A surface that mixes exposed β-strands, hydrophobic side chains and acidic groups poses a demanding chemical problem. A partner has to cover the nonpolar parts while making up for the water it strips from the polar ones. The target here, a cupin domain protein from Coriobacteriia, presented such a surface to a nanobody (VHH).

Target sequence: MGLRNLPTDVARTLTSLIDDAEPGRISSCSLTRLSDACQITLLSFAAGESVSDEEYPADTMYYLLEGCASITFAQEGRAPVPLAAGEVFLVPAGVRHAVEPAGAIKLLQLSL

Starting nanobody: DVQLVESGGGLVQPGGSLRLSCAASGFKGPIIHMGWFRQAPGKEREFIGAIGKNKDRVYYADSEQGRFTISRDNSKNTLYLQMNSLRPEDTAVYYCAKIRFFPGIGLLGGGIAYWGQGTLVTVSS

Here is the predicted structure of the unmutated complex.
Amino acid sequence: MGLRNLPTDVARTLTSLIDDAEPGRISSCSLTRLSDACQITLLSFAAGESVSDEEYPADTMYYLLEGCASITFAQEGRAPVPLAAGEVFLVPAGVRHAVEPAGAIKLLQLSL
Amino acid sequence: DVQLVESGGGLVQPGGSLRLSCAASGFKGPIIHMGWFRQAPGKEREFIGAIGKNKDRVYYADSEQGRFTISRDNSKNTLYLQMNSLRPEDTAVYYCAKIRFFPGIGLLGGGIAYWGQGTLVTVSS
């Protein structure tokens, strides 16, 4: 297990490690190997992009680096959770959810 | 029994194009997320991109910008990878997968439900 795609010479912001996604896309940059049990991923959403129907077998932390988003839930009656830059939210294993940006965002996703 | 079968691999010259297909069978109900991965000789398997069920929205690894296009035909349960401007470093076995979860690459934590057998792409200079 080992971290990848991180600087070892000069410190950099996490947002500088992934480019803004092209229009109509979500881009990802993995900071871990595919074989690792713990997965850490940088994500860049172009404005108007979202993901839905997410459910992970592991606890998943979302740390919003740039922009604004909401986390919404499939559970009827559950209110969305707003997420601003610098904020973090944990979605427990097995909880169906979506990430709904308000414009372009960058975020760090950790699944363990 | 669930199966994912890749096809369309082969030998291609640098600068060429190739279209891979992944036929899915044995699934009960809609396939939510599908994706493409590759493994070059001596390297770890790496994510290329994925596509969701309800939209043609496609997610690409940052390193794969611009040359590859993923699409799917839900009526045929088939996933496609169009590869253009191929280079020798694109030589790898290409795998399709049913991805249980997205957008992250939490693949070994249960994110991959099923793998295909792979199809070899060789780009020779």

All structures were predicted by computer, and all outcomes were judged from their interfaces rather than measured. Residues are numbered sequentially along each chain, without an antibody numbering scheme.

The first round changed Pro103 to His and Ile105 to Arg in CDR3, the nanobody's third binding loop. Neither old residue had known partners, because the starting design could not be placed reliably on the target. The variant scored below the start, which remained the running best. Its placement was also uncertain, so no contact explained the decline.

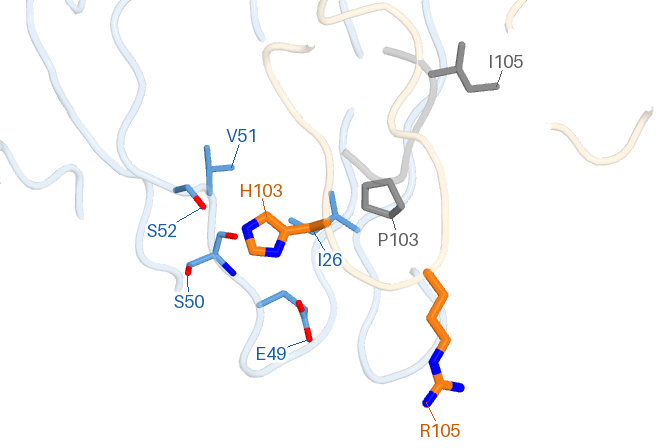
Binder Pro103 to His and Ile105 to Arg near target Ile26 and Val51, with the old binder overlaid on the new pose (old side chains gray, new ones orange, target residues blue). Throughout, dashed lines are the polar contacts of just the one model drawn; the text follows the consensus of the predictions, so the two can differ.

The second round put aromatic rings at two binder positions without assignable contacts, changing Pro103 to Phe and Leu107 to Phe. The modelled interaction stayed about the same, and the pair was dropped. The added hydrophobic surface had produced no definite binding mode.

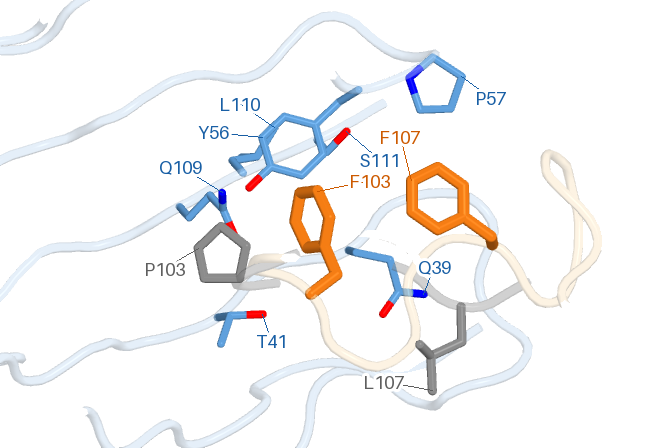
Binder Pro103 to Phe and Leu107 to Phe near target Tyr56, Pro57 and Gln109, with the old binder overlaid on the new pose.

Next came Phe101 to Tyr and Leu107 to Tyr, again in the unplaced CDR3 of the starting design. This variant scored level with the running best and was set aside. Although both tyrosines offered a hydroxyl for hydrogen bonding, the nanobody's orientation remained unclear.

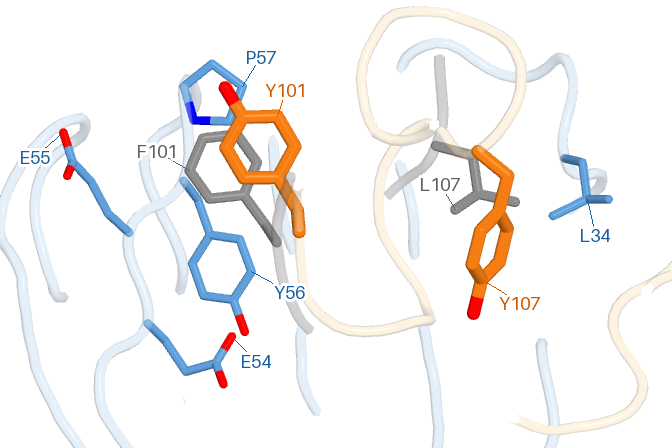
Binder Phe101 to Tyr and Leu107 to Tyr, with target Leu34, Tyr56 and Pro57.

In the fourth round, the binder's replacements were Phe102 to Tyr and Pro103 to Thr, neighbours whose partners were likewise unknown. Together they were expected to hurt. Losing proline may have loosened the loop, but there was no dependable structure against which to check that idea.

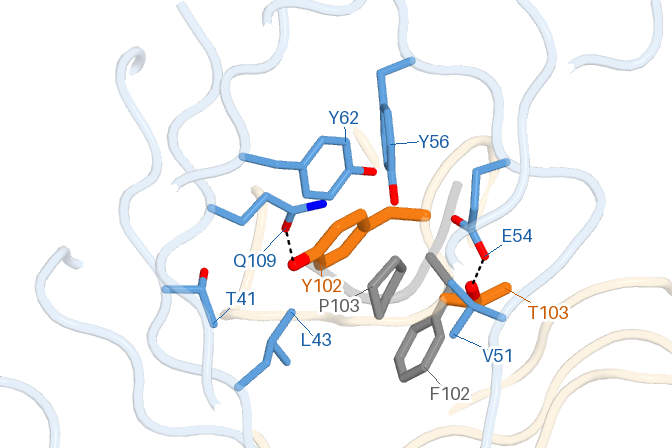
Binder Phe102 to Tyr and Pro103 to Thr, with target Leu43, Val51 and Glu54.

The fifth round gave side chains to two CDR3 glycines with no established contacts, through Gly104 to Tyr and Gly106 to Glu. The modelled interaction got weaker, and the docking stayed unresolved. Glycine permits turns that other residues make with difficulty, so either replacement might have restricted the loop.

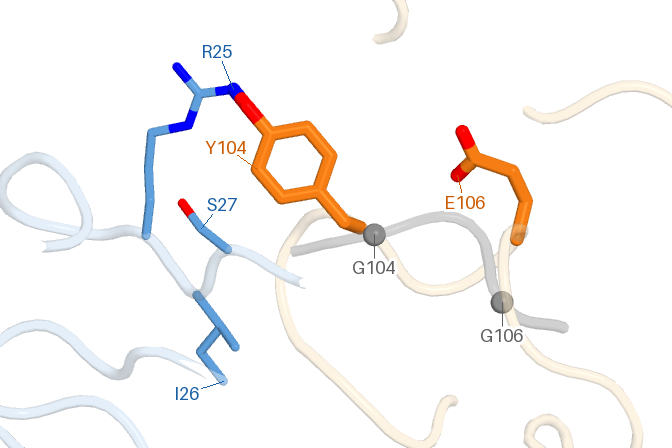
Binder Gly104 to Tyr and Gly106 to Glu near target Arg25, Ile26 and Ser27, with the old binder overlaid on the new pose.

The binder's Phe101 to Tyr was then tried alone, still without a known partner for the old ring. It made no appreciable difference and was not kept. In this background, one extra hydroxyl did not settle the nanobody onto a site.

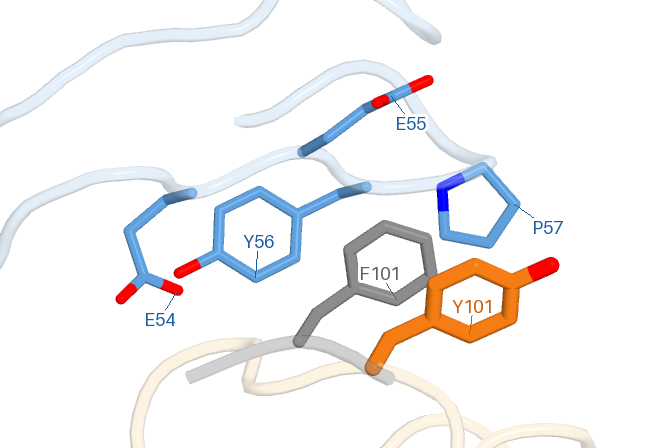
Binder Phe101 to Tyr, with target Glu54, Glu55, Tyr56 and Pro57.

The seventh round moved to CDR2 and changed Tyr59 to Ile, another position where no contacts could be assigned. The variant scored above the start and became the running best. A credible pose now emerged, with binder Ile59 resting against target Ile26. A compact, branched side chain probably fitted this aliphatic patch better than a long phenol, and isoleucine's preference for β-strands may also have contributed.

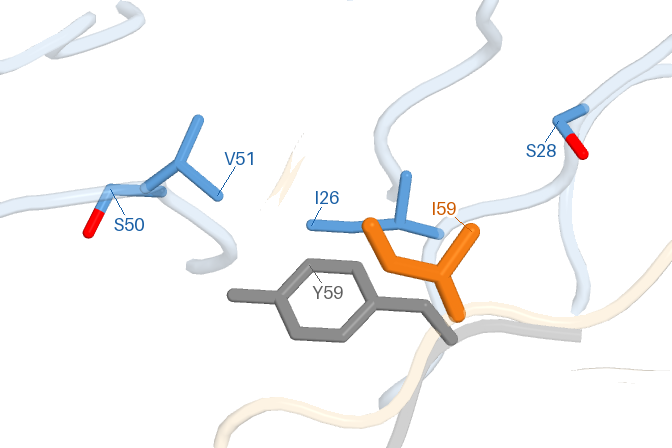
Binder Tyr59 to Ile, with target Ile26, Ser28, Ser50 and Val51.

On that new background, the eighth round changed Pro103 to Arg and Gly110 to Tyr. The binder's proline had grazed target Glu54, while its glycine had no consistent partner. The result was roughly a tie, leaving the running best in place. The pose shifted, yet the arginine only brushed target Glu54, forming no salt bridge, and the tyrosine just reached target Pro57. Binder Phe102 lost its packing against target Glu54.

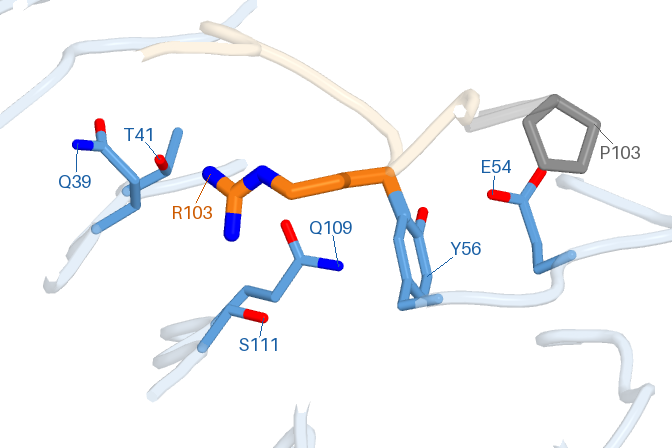
Binder Pro103 to Arg near target Glu54, Tyr56 and Gln109, with the old binder overlaid on the new pose.

The ninth round changed the binder's Gly106 to Asp, where the glycine had made no lasting contact. This replacement was expected to hurt. The aspartate only skimmed target Pro57 and Gln109, so it may have given up water without finding a compensating charge, or cost the loop a useful conformation. Either reading agreed with the earlier pair that put glutamate here.

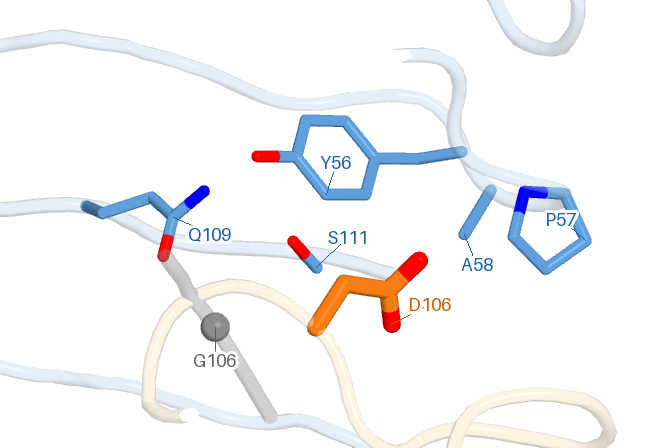
Binder Gly106 to Asp, with target Tyr56, Pro57 and Gln109.

Phe102 to Trp and Gly110 to Leu followed. The binder's phenylalanine had lain against target Glu54, and the glycine had no regular partner. The variant scored about the same as the running best and was not adopted. Despite its larger ring, tryptophan touched that glutamate only lightly, and leucine found nothing to hold.

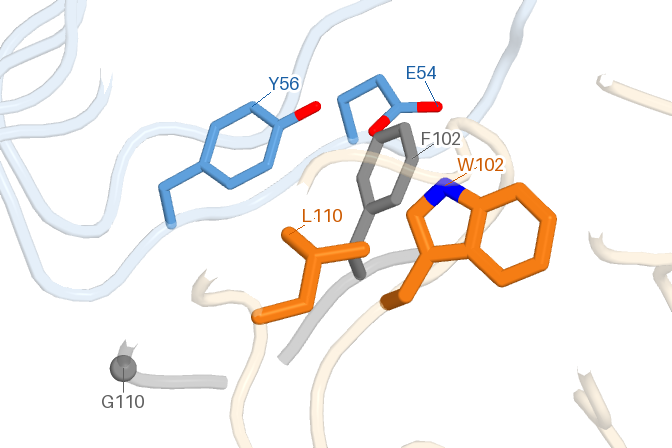
Binder Phe102 to Trp and Gly110 to Leu, with target Glu54 and Tyr56.

The eleventh round changed Gly104 to Lys, at a binder position lacking any steady contact. The modelled interaction weakened. Yet the lysine packed against target Val51 and formed a salt bridge with target Glu54, and binder Thr69 gained a hydrogen bond to target Arg25. Meanwhile, binder Phe102 lost its packing on the same glutamate. The new contacts apparently did not repay the cost of accommodating a long, charged side chain in place of glycine.

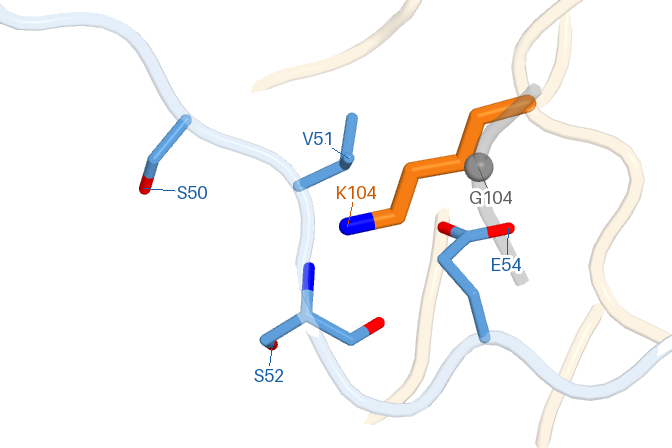
Binder Gly104 to Lys, with target Ser50, Val51, Ser52 and Glu54.

In the twelfth round, Gly109 to Arg replaced a binder residue that had just reached target Leu34. The predicted effect was neutral, and glycine stayed. Arginine lay against target Ala37, a small nonpolar contact that presumably offered its charge little.

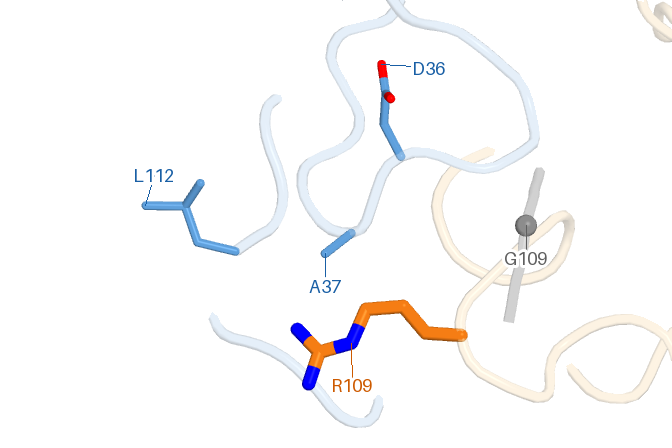
Binder Gly109 to Arg near target Asp36, Ala37 and Leu112, with the old binder overlaid on the new pose.

The thirteenth round changed the binder's Ile105 to His, where isoleucine had glanced off target Tyr56 and Gln109. The variant roughly matched the running best without displacing it. Histidine made only a faint contact with target Gln39, suggesting that neither side chain contributed much.

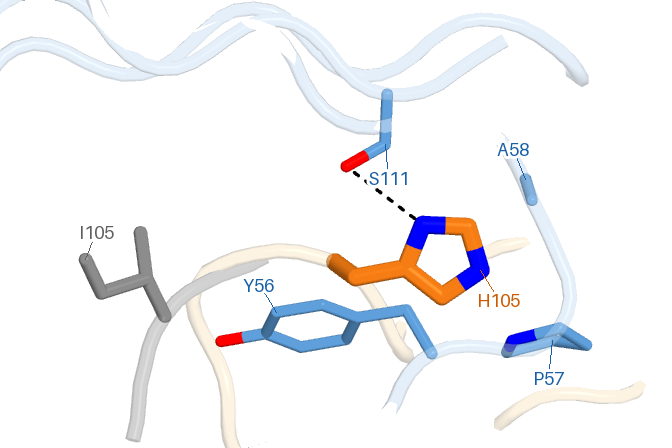
Binder Ile105 to His near target Tyr56, Pro57 and Ala58, with the old binder overlaid on the new pose.

Ile105 to Thr then substituted a smaller side chain for the same lightly engaged binder residue. Again the modelled interaction held about steady, and isoleucine was retained. Threonine brushed target Leu34 and Gln39, while binder Arg57 lost a hydrogen bond to target Ser52 at no evident net cost.

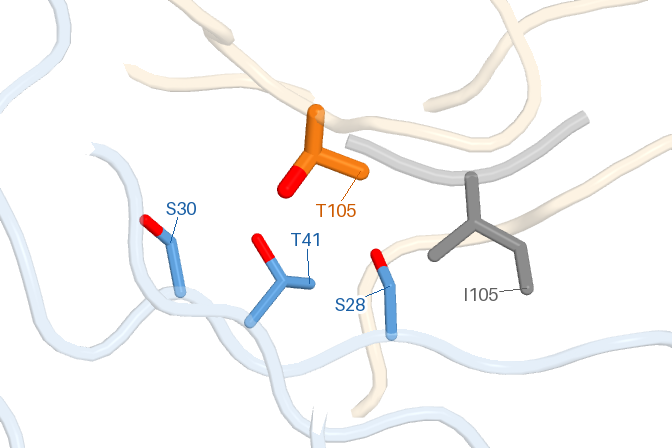
Binder Ile105 to Thr near target Ser28, Ser30 and Thr41, with the old binder overlaid on the new pose.

The fifteenth round combined Ile59 to Tyr with Ile105 to Ala. The first binder isoleucine had packed against target Ile26, whereas the second had only grazed target Tyr56 and Gln109. The variant scored far below the running best and could no longer be placed reliably. The return to tyrosine was the likelier cause, since the opposite replacement had established the pose and binder position 105 had tolerated other residues. Alanine, however, was not tested alone.

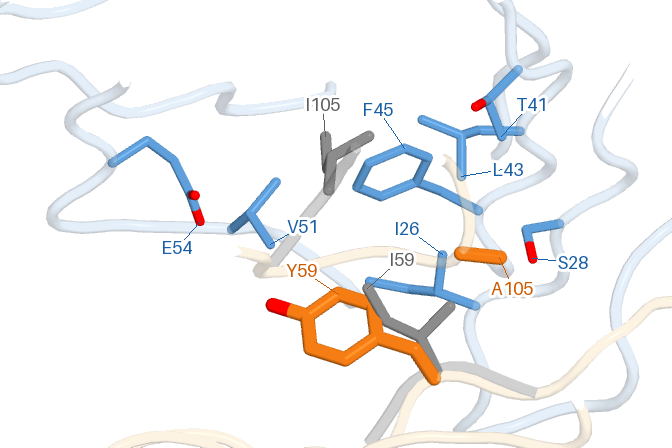
Binder Ile59 to Tyr and Ile105 to Ala near target Ile26, Leu43 and Val51, with the variant overlaid on the earlier pose.

The sixteenth round paired Gly29 to Ser in CDR1 with Phe101 to Tyr in CDR3. The glycine had no stable contact, and the phenylalanine had rested on target Pro57. The modelled interaction got stronger, and both replacements entered the running best. Binder Tyr101 now covered target Tyr56 as well as Pro57, and binder Leu108 also settled against that proline. The hydrogen bond from binder Arg57 to target Ser52 disappeared, as did the packing of binder Phe102 on target Glu54. Serine found no partner, making tyrosine the more plausible contributor, though the two were not separated. Its earlier neutrality suggested that any benefit depended on the rest of the design.

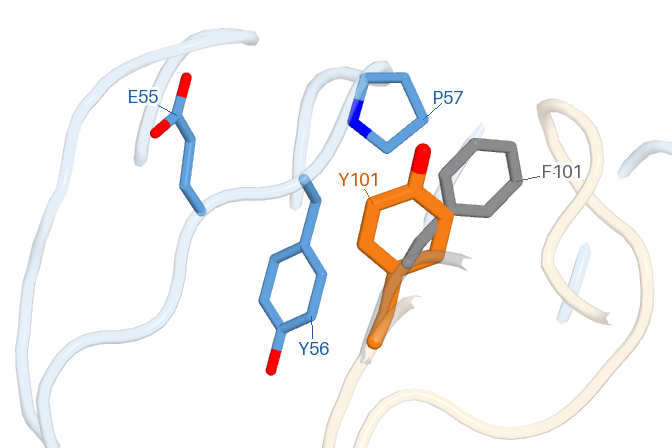
Binder Phe101 to Tyr, with target Glu55, Tyr56 and Pro57.

Tyr101 to Ala and Gly109 to Ser came next. The binder's tyrosine had spanned target Tyr56 and Pro57, while the glycine by now had no persistent contact. The pair was expected to hurt and was discarded. Alanine still met target Tyr56 but no longer Pro57, and serine lightly touched target Leu34, Ser35, Asp36 and Gln39. Losing the ring probably outweighed the new packing of binder Arg57 on target Ser50 and binder Phe102 on target Glu54.

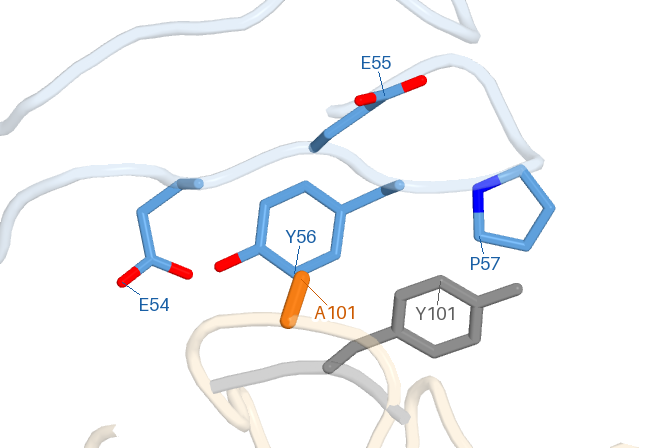
Binder Tyr101 to Ala, with target Glu54, Glu55, Tyr56 and Pro57.

The eighteenth round changed the binder's Tyr101 to Gln and Leu108 to His. The tyrosine had lain against target Tyr56 and Pro57, and the leucine against target Gln39, Pro57, Ala58 and Ser111. This variant scored below the running best. Glutamine kept both of tyrosine's partners, but histidine retained only target Gln39. Reduced nonpolar coverage was a likely reason, and a new salt bridge between binder Lys53 and target Asp53 did not make up the difference.

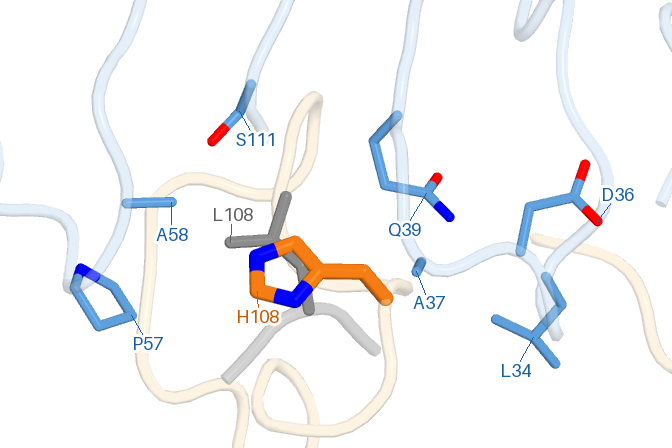
Binder Leu108 to His, with target Gln39, Pro57, Ala58 and Ser111.

The nineteenth round changed Arg57 to Tyr and Pro103 to Leu. The binder's arginine had packed on target Ile26, formed a salt bridge with target Glu49 and hydrogen-bonded to the backbone of target Ser50. The proline had rested on target Val51. The modelled interaction strengthened, and both replacements were kept. Binder Tyr57 lay against target Ser50 and Val51. Binder Leu103 reached target Leu43, Phe45 and Val51, with backbone hydrogen bonds to target Glu54 and Tyr56. Binder Phe102 also joined the packing on target Val51, although binder Leu108 left target Pro57. Leucine offered both hydrophobic reach and the backbone NH that proline lacks, but its share of the gain could not be separated from tyrosine's.

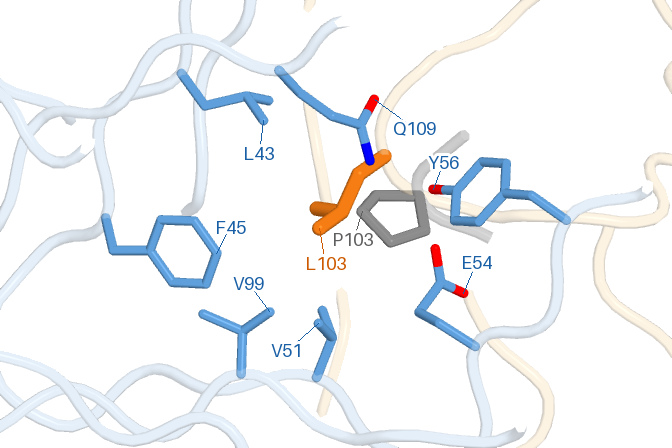
Binder Pro103 to Leu, with target Leu43, Phe45, Val51, Glu54 and Tyr56.

That design was the best overall and scored far above the start. It carried Gly29 to Ser, Arg57 to Tyr, Tyr59 to Ile, Phe101 to Tyr and Pro103 to Leu.

Final nanobody: DVQLVESGGGLVQPGGSLRLSCAASGFKSPIIHMGWFRQAPGKEREFIGAIGKNKDYVIYADSEQGRFTISRDNSKNTLYLQMNSLRPEDTAVYYCAKIRYFLGIGLLGGGIAYWGQGTLVTVSS

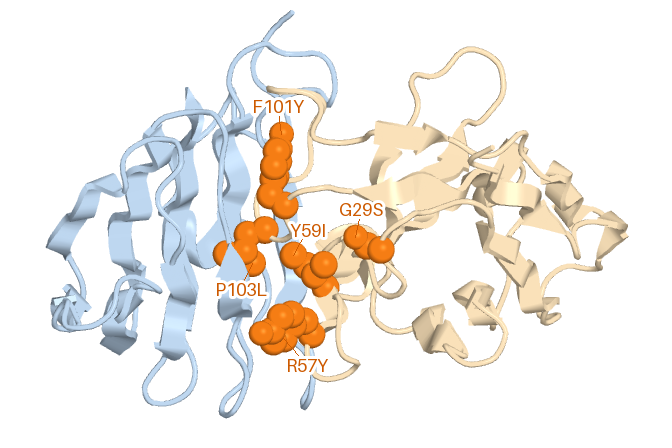
The whole final complex, with the target pale blue, the binder pale orange and the side chains that differ from the start as orange spheres.

The predictions favored a binder that paired with a target strand and covered the nonpolar patches nearby. The clearest preference was for isoleucine over tyrosine at binder position 59, against target Ile26, Ser27 and Ser28. Around it, binder Val58, Tyr60 and Asp62 hydrogen-bonded backbone to backbone with that strand. Salt bridges from binder Glu44 to target Arg33 and binder Lys53 to target Asp53 accompanied this arrangement, though neither binder residue was varied.

On the less direct evidence of paired replacements, the predictions also favored tyrosine at binder position 101 over target Tyr56 and Pro57, and leucine at binder position 103 against target Leu43, Phe45 and Val51. They likewise favored tyrosine at binder position 57 beside target Ser50 and Val51, and leucine at binder position 108 by target Ala37 and Ser111. Changes at binder positions 105, 109 and 110 brought no predicted gain. The choices to avoid in the binder were restoring Tyr59, trading Tyr101 or Leu108 for small or more polar residues, and putting bulky or charged side chains in place of Gly104 or Gly106.